Researcher: A methionine sits on a target loop, ringed by acidic side chains. The protein is a carrier domain-containing protein from Lactobacillaceae, possibly just one domain of it.

The target sequence is: MMNHTLDFLKNKLLDLGIEEEEIQENSTLAELMLDSTEKVDITLAIKEEFGVTVSLDDDNLTLLKLAKIIDGGQKNE

The starting nanobody is: DVQLVESGGGLVQPGGSLRLSCAASESIAGIRAIAWYRQGPGEQRELVAVIWSSGGTKYADSVKGRFTISRDNAKNMVYLLMSNLRPEDTAVYYCNRGPNSPWGQGTQVTVSS

Computed backbone of the complex, before any changes:
Amino acid sequence: MMNHTLDFLKNKLLDLGIEEEEIQENSTLAELMLDSTEKVDITLAIKEEFGVTVSLDDDNLTLLKLAKIIDGGQKNE
Amino acid sequence: DVQLVESGGGLVQPGGSLRLSCAASESIAGIRAIAWYRQGPGEQRELVAVIWSSGGTKYADSVKGRFTISRDNAKNMVYLLMSNLRPEDTAVYYCNRGPNSPWGQGTQVTVSS
């Protein structure tokens, strides 16, 4: 089941030009081949949408784990 | 779908050089990123180098300073220039758009005296 946070991440990755078949819950940031500019763009988009600051420096981070971090962070404020 | 075909592998002595080619069936100008991967005997596939459509590049630490990835949009080609080759560079080399895209046959590189 895709939640709102995973759907947001998927749509952002599609907008960056990443092919849909490459975007899976278990996809790591390394597997998506995100460059540093793209990581900054994603980080800013997450902050704007969810009010959460996250780090994308861990290339082993999966999209599912990232979504959980975002969801867990939203309870501040 | 875009097909990528690897070529240019062979047997080379330590310290030697080799250039691998990745030929695309369609224009690469619109492809965001193309990467070289390699898989040695009994090993997991590893990312070697990435080139983005912006011209940016990234390399695995094990090949920095020895390998150069490049792209030629007019010829629909991506290249991997490998210099100062070592026995541990022995692998089947693949080019691909990501790990969930179809894999080609690869091209064997063997570094041995």
């Amino acid at each position: 089941m895709m939640n709102h946070t995973l759907d947001f991440l998927k749509n952002k990755l599609l907008d960056l030009g990443i092919e849909e078949e490459e975007i899976q819950e278990n996809s790591t940031l390394a597997e998506l081949m995100l460059d540093s500019t793209e990581k900054v763009d994603i980080t800013l988009a997450i902050k704007e949408e969810f009010g959460v600051t996250v780090s994308l420096d861990d290339d082993n981070l999966t999209l599912l784990k990232l979504a959980k971090i975002i969801d867990g962070g939203q309870k501040n404020e | 779908d875009v097909q990528l075909v690897e070529s240019g592998g062979g047997l080379v002595q330590p310290g030697g050089s080799l250039r691998l080619s990745c030929a695309a069936s369609e224009s690469i100008a619109g492809i965001r990123a193309i990467a070289w991967y390699r898989q040695g005997p009994g090993e997991q596939r590893e990312l070697v180098a990435v080139i983005w459509s912006s011209g940016g590049t990234k390399y695995a630490d094990s090949v920095k300073g020895r390998f150069t990835i490049s792209r030629d949009n007019a010829k629909n080609m991506v290249y991997l220039l490998m210099s100062n080759l070592r026995p541990e560079d022995t692998a089947v080399y693949y080019c691909n758009r990501g790990p969930n895209s179809p894999w080609g046959q690869g091209t064997q590189v063997t570094v041995s005296s």

Numbering is sequential along each chain, with no antibody scheme. How does the binder meet this site?

Modeller: Every structure and outcome here is a computed prediction, with no assay behind it. The binder's CDR2 lies against that methionine, target Met33. Arg32 in CDR1 reaches target Glu38, while CDR3 runs along target Glu19, Glu22 and Glu31.

Researcher: The first trial changes binder Arg32 to Lys and Lys58 to Arg. Arg32 packs against target Gly17 and Ile18, hydrogen-bonds to the backbone of Leu32 and Met33, and pairs with Glu38. Lys58, in CDR2, pairs with target Asp59. What happens?

Modeller: The exchange is expected to hurt, and no reliable pose emerges. Both charges survive, so geometry probably matters: lysine cannot match arginine's spread of hydrogen bonds. Arg58 may share the blame.

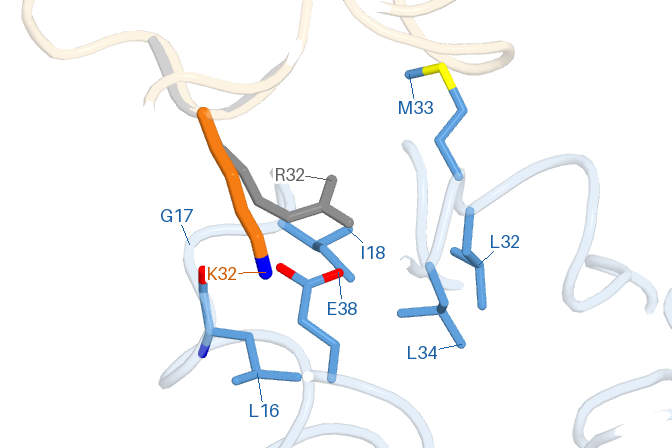
Arg32 to Lys is overlaid on the earlier pose near target Leu32, Met33 and Glu38, with the old side chain gray, the new orange and the target blue. Each close-up shows one of several predicted models, with close polar atoms joined by dashes; only those that persist from model to model count as bonds in the text.

Researcher: Back on the starting design, what about Arg97 to Asn and Asn100 to Met in CDR3? Arg97 forms a salt bridge with target Glu19, and Asn100 packs against and hydrogen-bonds to Glu22.

Modeller: These are expected to hurt badly. The binder finds no convincing placement, plausibly because it gives up a positive charge facing an acidic surface.

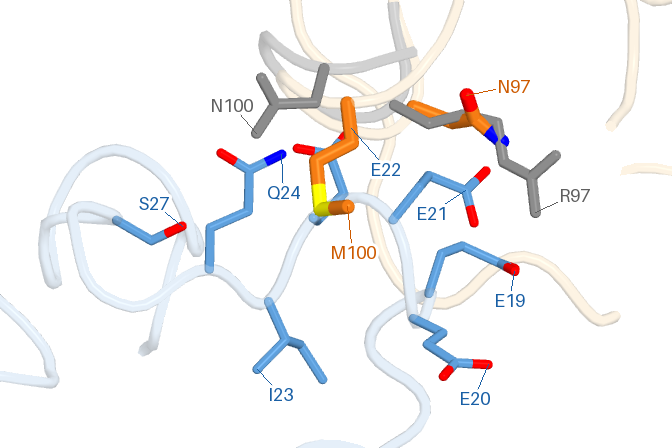
Arg97 to Asn and Asn100 to Met are overlaid on the earlier pose near target Glu19 and Glu22.

Researcher: What about Asn100 to Phe with Ser101 to His? Both old residues hydrogen-bond to target Glu22 through backbone and side chain.

Modeller: This pair is expected to help, and becomes the running best. Phe100 keeps the backbone bond and lies against target Glu22, Gln24 and Ser27. His101 retains the bonds to Glu22 and packs against it, Glu19 and Glu21. Binder Ala33 also meets target Met33. The rings likely cover more surface while preserving much of the bonding.

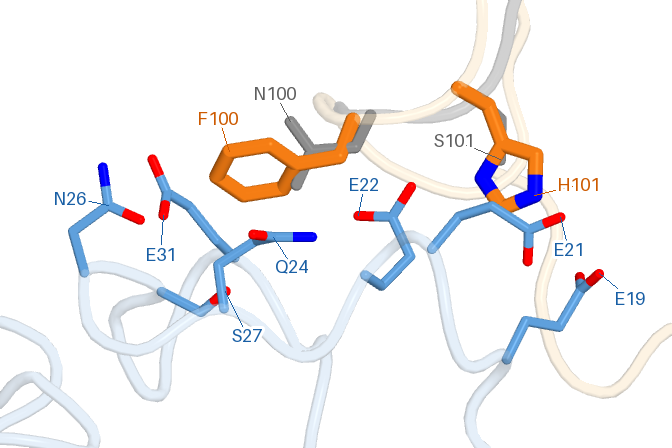
Asn100 to Phe and Ser101 to His are shown with target Glu19, Glu21, Glu22, Gln24 and Ser27.

Researcher: Suppose Gly56 goes to Ser and His101 to Ser. Gly56, in CDR2, has no steady contact, while His101 rests on those target glutamates.

Modeller: That is expected to hurt. Ser56 only grazes target Asp35, Ser101 only grazes Glu22, and Phe100 loses its backbone bond. The histidine may help seat the loop.

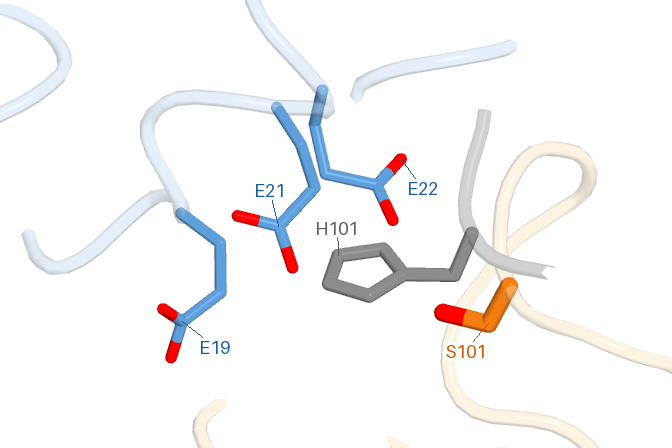
His101 to Ser is shown with target Glu19, Glu21 and Glu22.

Researcher: And Gly56 to Ser with His101 to Ala, from the same running best?

Modeller: It too is expected to hurt. Ala101 keeps only the backbone bond to target Glu22, Ser56 finds no steady partner, and binder Ala33 leaves target Met33. Losing the ring is a plausible cause, although both trials also carry Ser56.

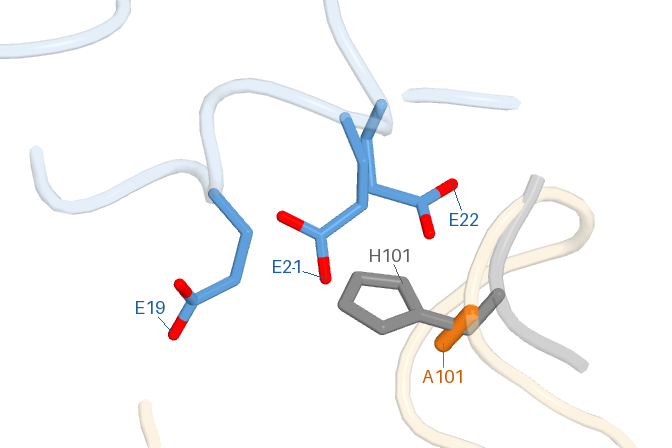
His101 to Ala is shown with target Glu19, Glu21 and Glu22.

Researcher: What of Arg32 to Asn and Arg97 to Asp, the binder's partners for target Glu38 and Glu19?

Modeller: Together they are expected to hurt severely, leaving no dependable pose. Neither can form the old salt bridge, and Asp97 would probably repel Glu19.

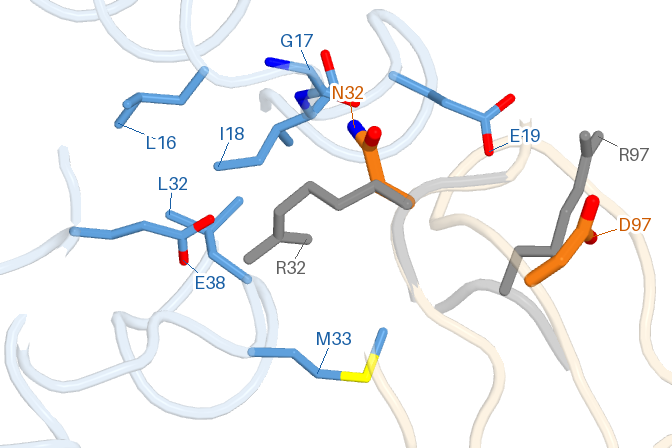
Arg32 to Asn and Arg97 to Asp are overlaid on the earlier pose near target Glu19 and Glu38.

Researcher: At those same salt bridges, how about Arg32 to His and Arg97 to Ser?

Modeller: Again the pair is expected to hurt greatly, and the placement is uncertain. No acid is introduced, so losing the arginines' reach and charge seems sufficient.

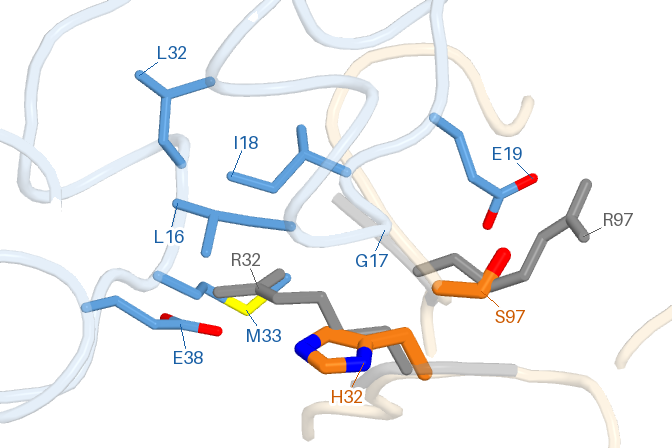
Arg32 to His and Arg97 to Ser are overlaid on the earlier pose near target Glu19 and Glu38.

Researcher: Next come Arg97 to Gly and Phe100 to Leu. Arg97 pairs with target Glu19, and Phe100 covers Glu22, Gln24 and Ser27.

Modeller: The substitutions are expected to hurt. The binder adopts a different pose, with Gly97 brushing target Met33 and Leu100 making no lasting contact. CDR3 has probably lost the anchors that orient it.

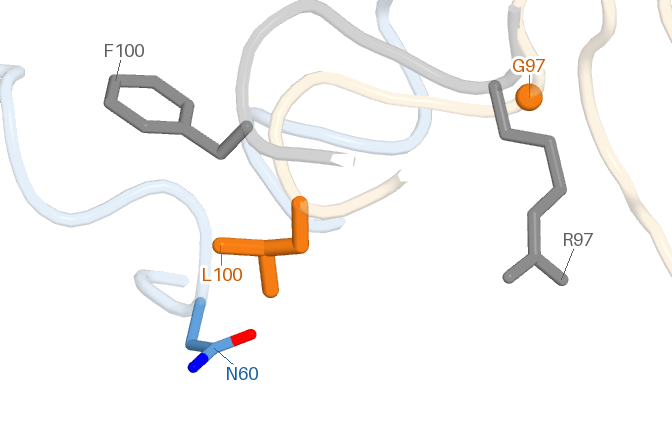
Arg97 to Gly and Phe100 to Leu are shown near target Asn60, with the old binder overlaid on the new pose.

Researcher: What if Phe100 to Leu comes with Pro99 to Val? That CDR3 proline rests against target Glu31.

Modeller: This combination is expected to hurt. Val99 still meets Glu31 and adds a backbone bond to target Glu22. Leu100 keeps Glu22 and Gln24 but misses Ser27, and binder Lys58 ends up near the like-charged target Lys39. Reduced coverage, a looser loop or repulsion could each contribute.

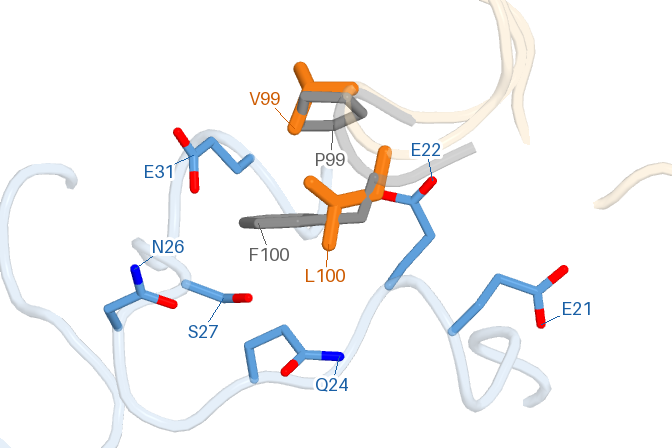
Pro99 to Val and Phe100 to Leu are shown with target Glu22, Gln24, Ser27 and Glu31.

Researcher: How about Gly98 to Ser and Phe100 to Ile? Gly98 lightly contacts target Glu22 and Met33, close to the patch Phe100 covers.

Modeller: They are expected to hurt considerably, and no trustworthy pose results. CDR3 may need glycine's small size or backbone freedom, and branched isoleucine may replace a flat ring poorly.

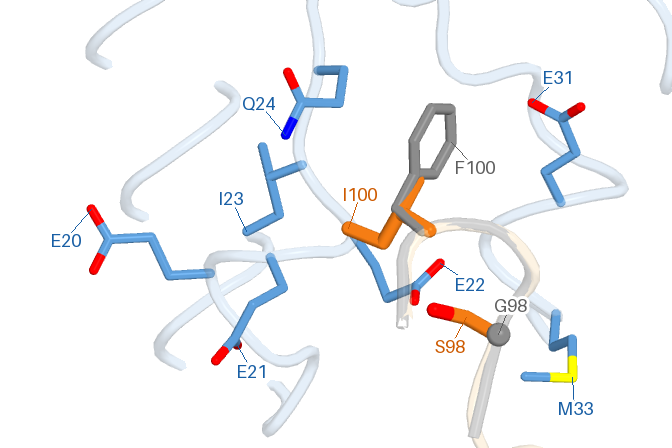
Gly98 to Ser and Phe100 to Ile are overlaid on the earlier pose near target Glu22, Gln24 and Met33.

Researcher: Binder Ala33 in CDR1 and Val50 in CDR2 both touch target Met33. What do Ala33 to Val and Val50 to Ile do?

Modeller: They are expected to help, giving a new running best. Both still contact Met33, and the slightly larger hydrophobic side chains presumably fit more snugly around it.

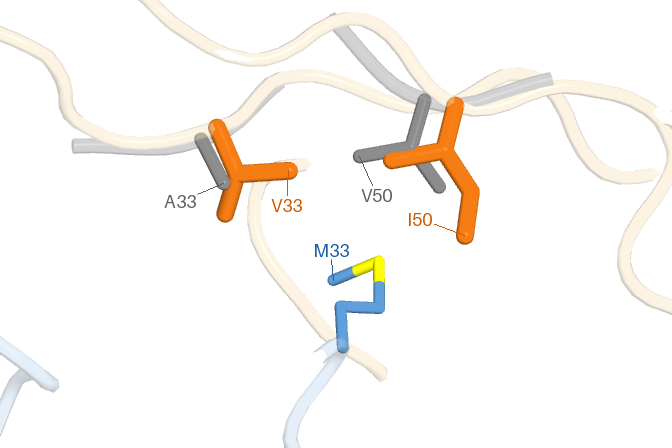
Ala33 to Val and Val50 to Ile are shown with target Met33.

Researcher: From there, take Ser54 to Tyr and Phe100 to Tyr. Ser54, in CDR2, has no steady partner, and Phe100 lies on target Glu22, Gln24 and Ser27.

Modeller: The tyrosines are expected to help, and both are carried forward. Tyr54 hydrogen-bonds to target Asp35, Tyr100 preserves the phenylalanine's contacts, and binder Arg32 picks up packing against target Gly17. The new bond may contribute, but neither substitution is isolated.

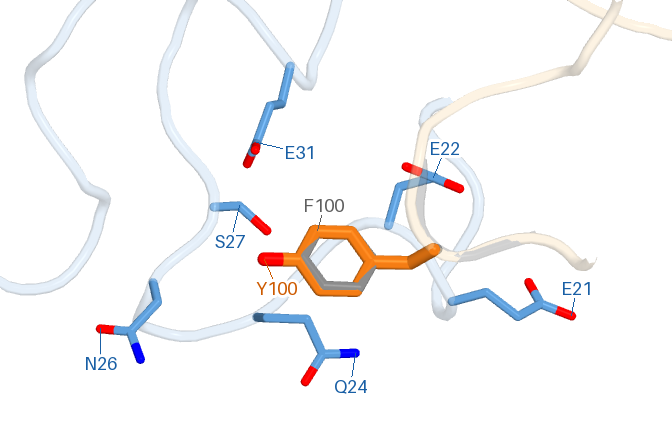
Phe100 to Tyr is shown with target Glu22, Gln24 and Ser27.

Researcher: Then what about Tyr54 to Asn and Tyr100 to Leu, at those contacts with target Asp35 and the Glu22 patch?

Modeller: The change is expected to hurt a great deal. Asn54 still bonds to Asp35, but Leu100 keeps only its packing on Glu22. His101 stops packing against target Glu19 and Glu21, and binder framework residue Leu47 leaves target Met33. Since the Asp35 bond survives, the ring at 100 looks the likelier loss.

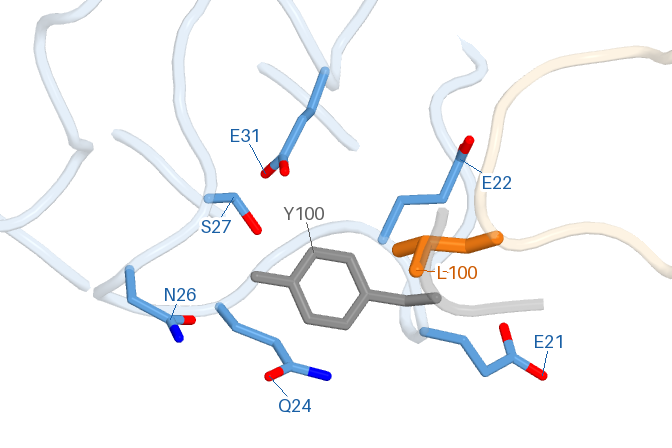
Tyr100 to Leu is shown with target Glu22, Gln24 and Ser27.

Researcher: Returning to the running best, consider Ile50 to Glu and Arg97 to Ile. They contact target Met33 and Glu19, respectively.

Modeller: These are expected to hurt heavily, with no credible pose. A charge lands where hydrophobic packing was, and a hydrophobic group replaces a salt bridge, so both are likely mismatches.

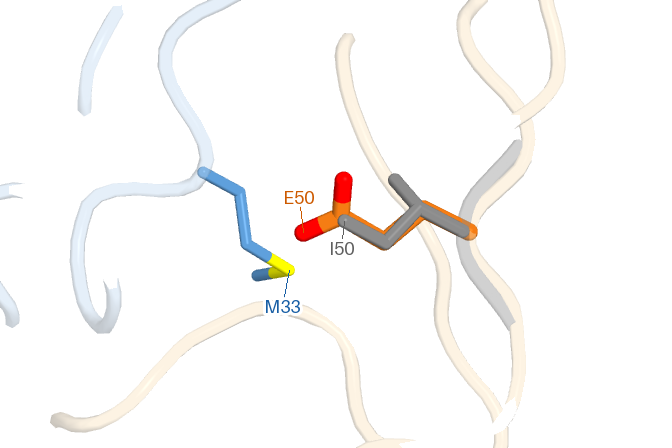
Ile50 to Glu is overlaid on the earlier pose beside target Met33.

Researcher: What about Trp52 to Gly and Lys58 to Leu in CDR2? Trp52 packs against target Met33 and Asp35 and bonds to the Met33 backbone. Lys58 now only skims target Asp59.

Modeller: The pair is expected to hurt substantially, and the binder has no clear placement. Given how little Lys58 touches, removing the large indole and its hydrogen bond is the more probable cause.

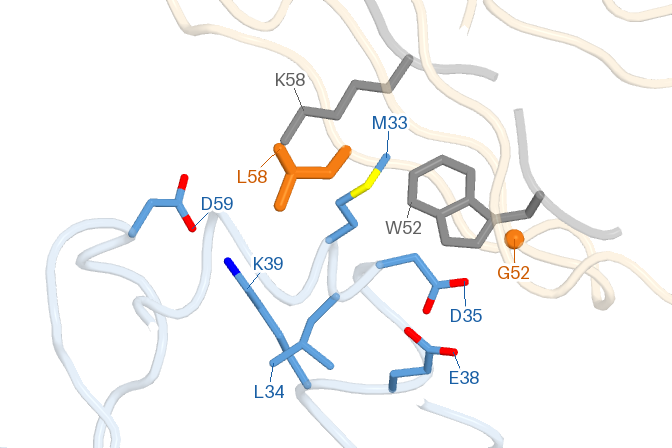
Trp52 to Gly and Lys58 to Leu are shown with target Met33, Asp35 and Asp59.

Researcher: And Arg97 to Tyr with Gly98 to Ser? Arg97 holds target Glu19, while Gly98 brushes Glu22 and Met33.

Modeller: Those are expected to hurt markedly, and the pose is unresolved. Tyrosine offers bulk without charge, and serine may crowd or stiffen the loop.

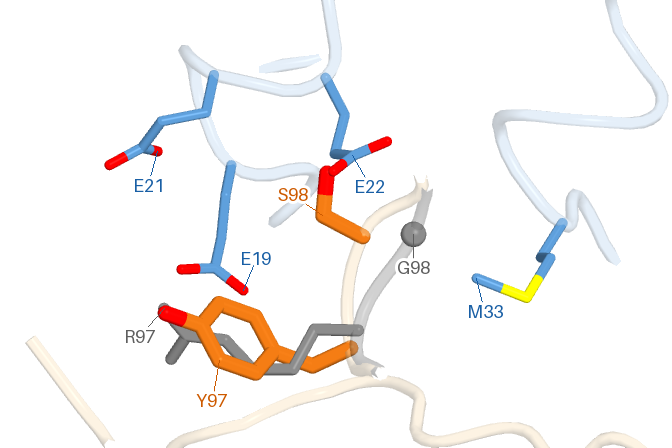
Arg97 to Tyr and Gly98 to Ser are overlaid on the earlier pose near target Glu19, Glu22 and Met33.

Researcher: What of binder Val33 to Leu and Tyr100 to Ser? Val33 touches target Met33, and Tyr100 spans Glu22, Gln24 and Ser27.

Modeller: This is expected to hurt sharply, again without a secure pose. Serine cannot cover the ring's patch, and leucine may overfill the space beside Met33.

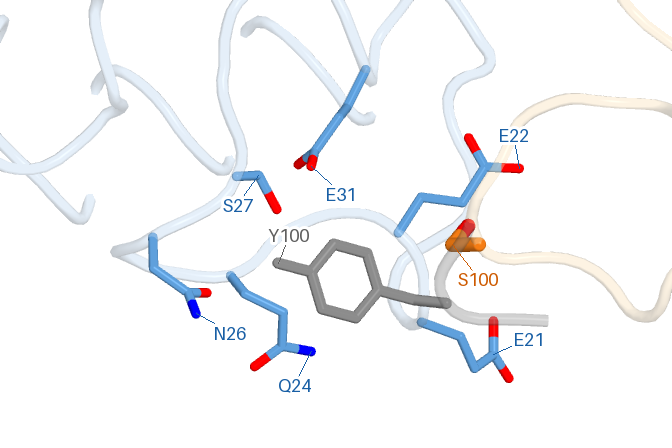
Tyr100 to Ser is shown with target Glu22, Gln24 and Ser27.

Researcher: Which design comes out best overall?

Modeller: The one carrying Ala33 to Val, Val50 to Ile, Ser54 to Tyr, Asn100 to Tyr and Ser101 to His. It is predicted to do far better than the start, with a confidently modelled interface.

Its sequence is: DVQLVESGGGLVQPGGSLRLSCAASESIAGIRVIAWYRQGPGEQRELVAIIWSYGGTKYADSVKGRFTISRDNAKNMVYLLMSNLRPEDTAVYYCNRGPYHPWGQGTQVTVSS

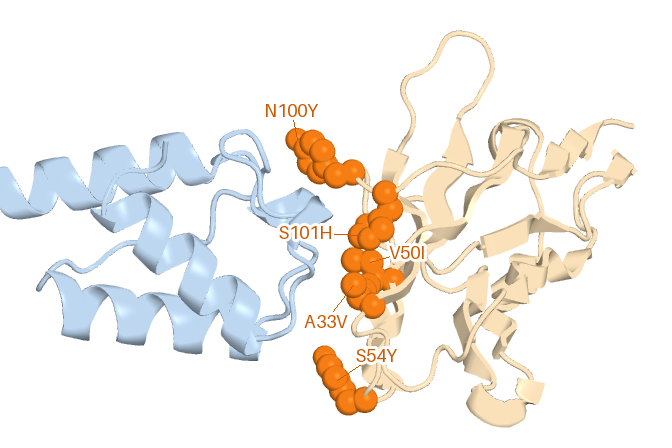
The final complex shows the target in pale blue, the binder in pale orange and side chains that differ from the start as orange spheres.

Researcher: So what does this target want from a binder?

Modeller: The predictions favor a hydrophobic cradle for target Met33, built from binder Val33, Leu47, Ile50 and Trp52. Around it they favor Arg32 to reach target Glu38 and the loop backbone, Arg97 to pair with Glu19, and Tyr54 to hydrogen-bond to Asp35. In CDR3, they favor Tyr or Phe at 100 over target Glu22, Gln24 and Ser27, and His101 against the glutamates, with Gly98 and Pro99 retained.

Because the substitutions come in pairs, each position's share is an inference. The predictions argue against replacing either arginine, putting acids beside target Met33 or Glu19, and trading the rings at binder positions 52, 100 and 101 for small or aliphatic side chains.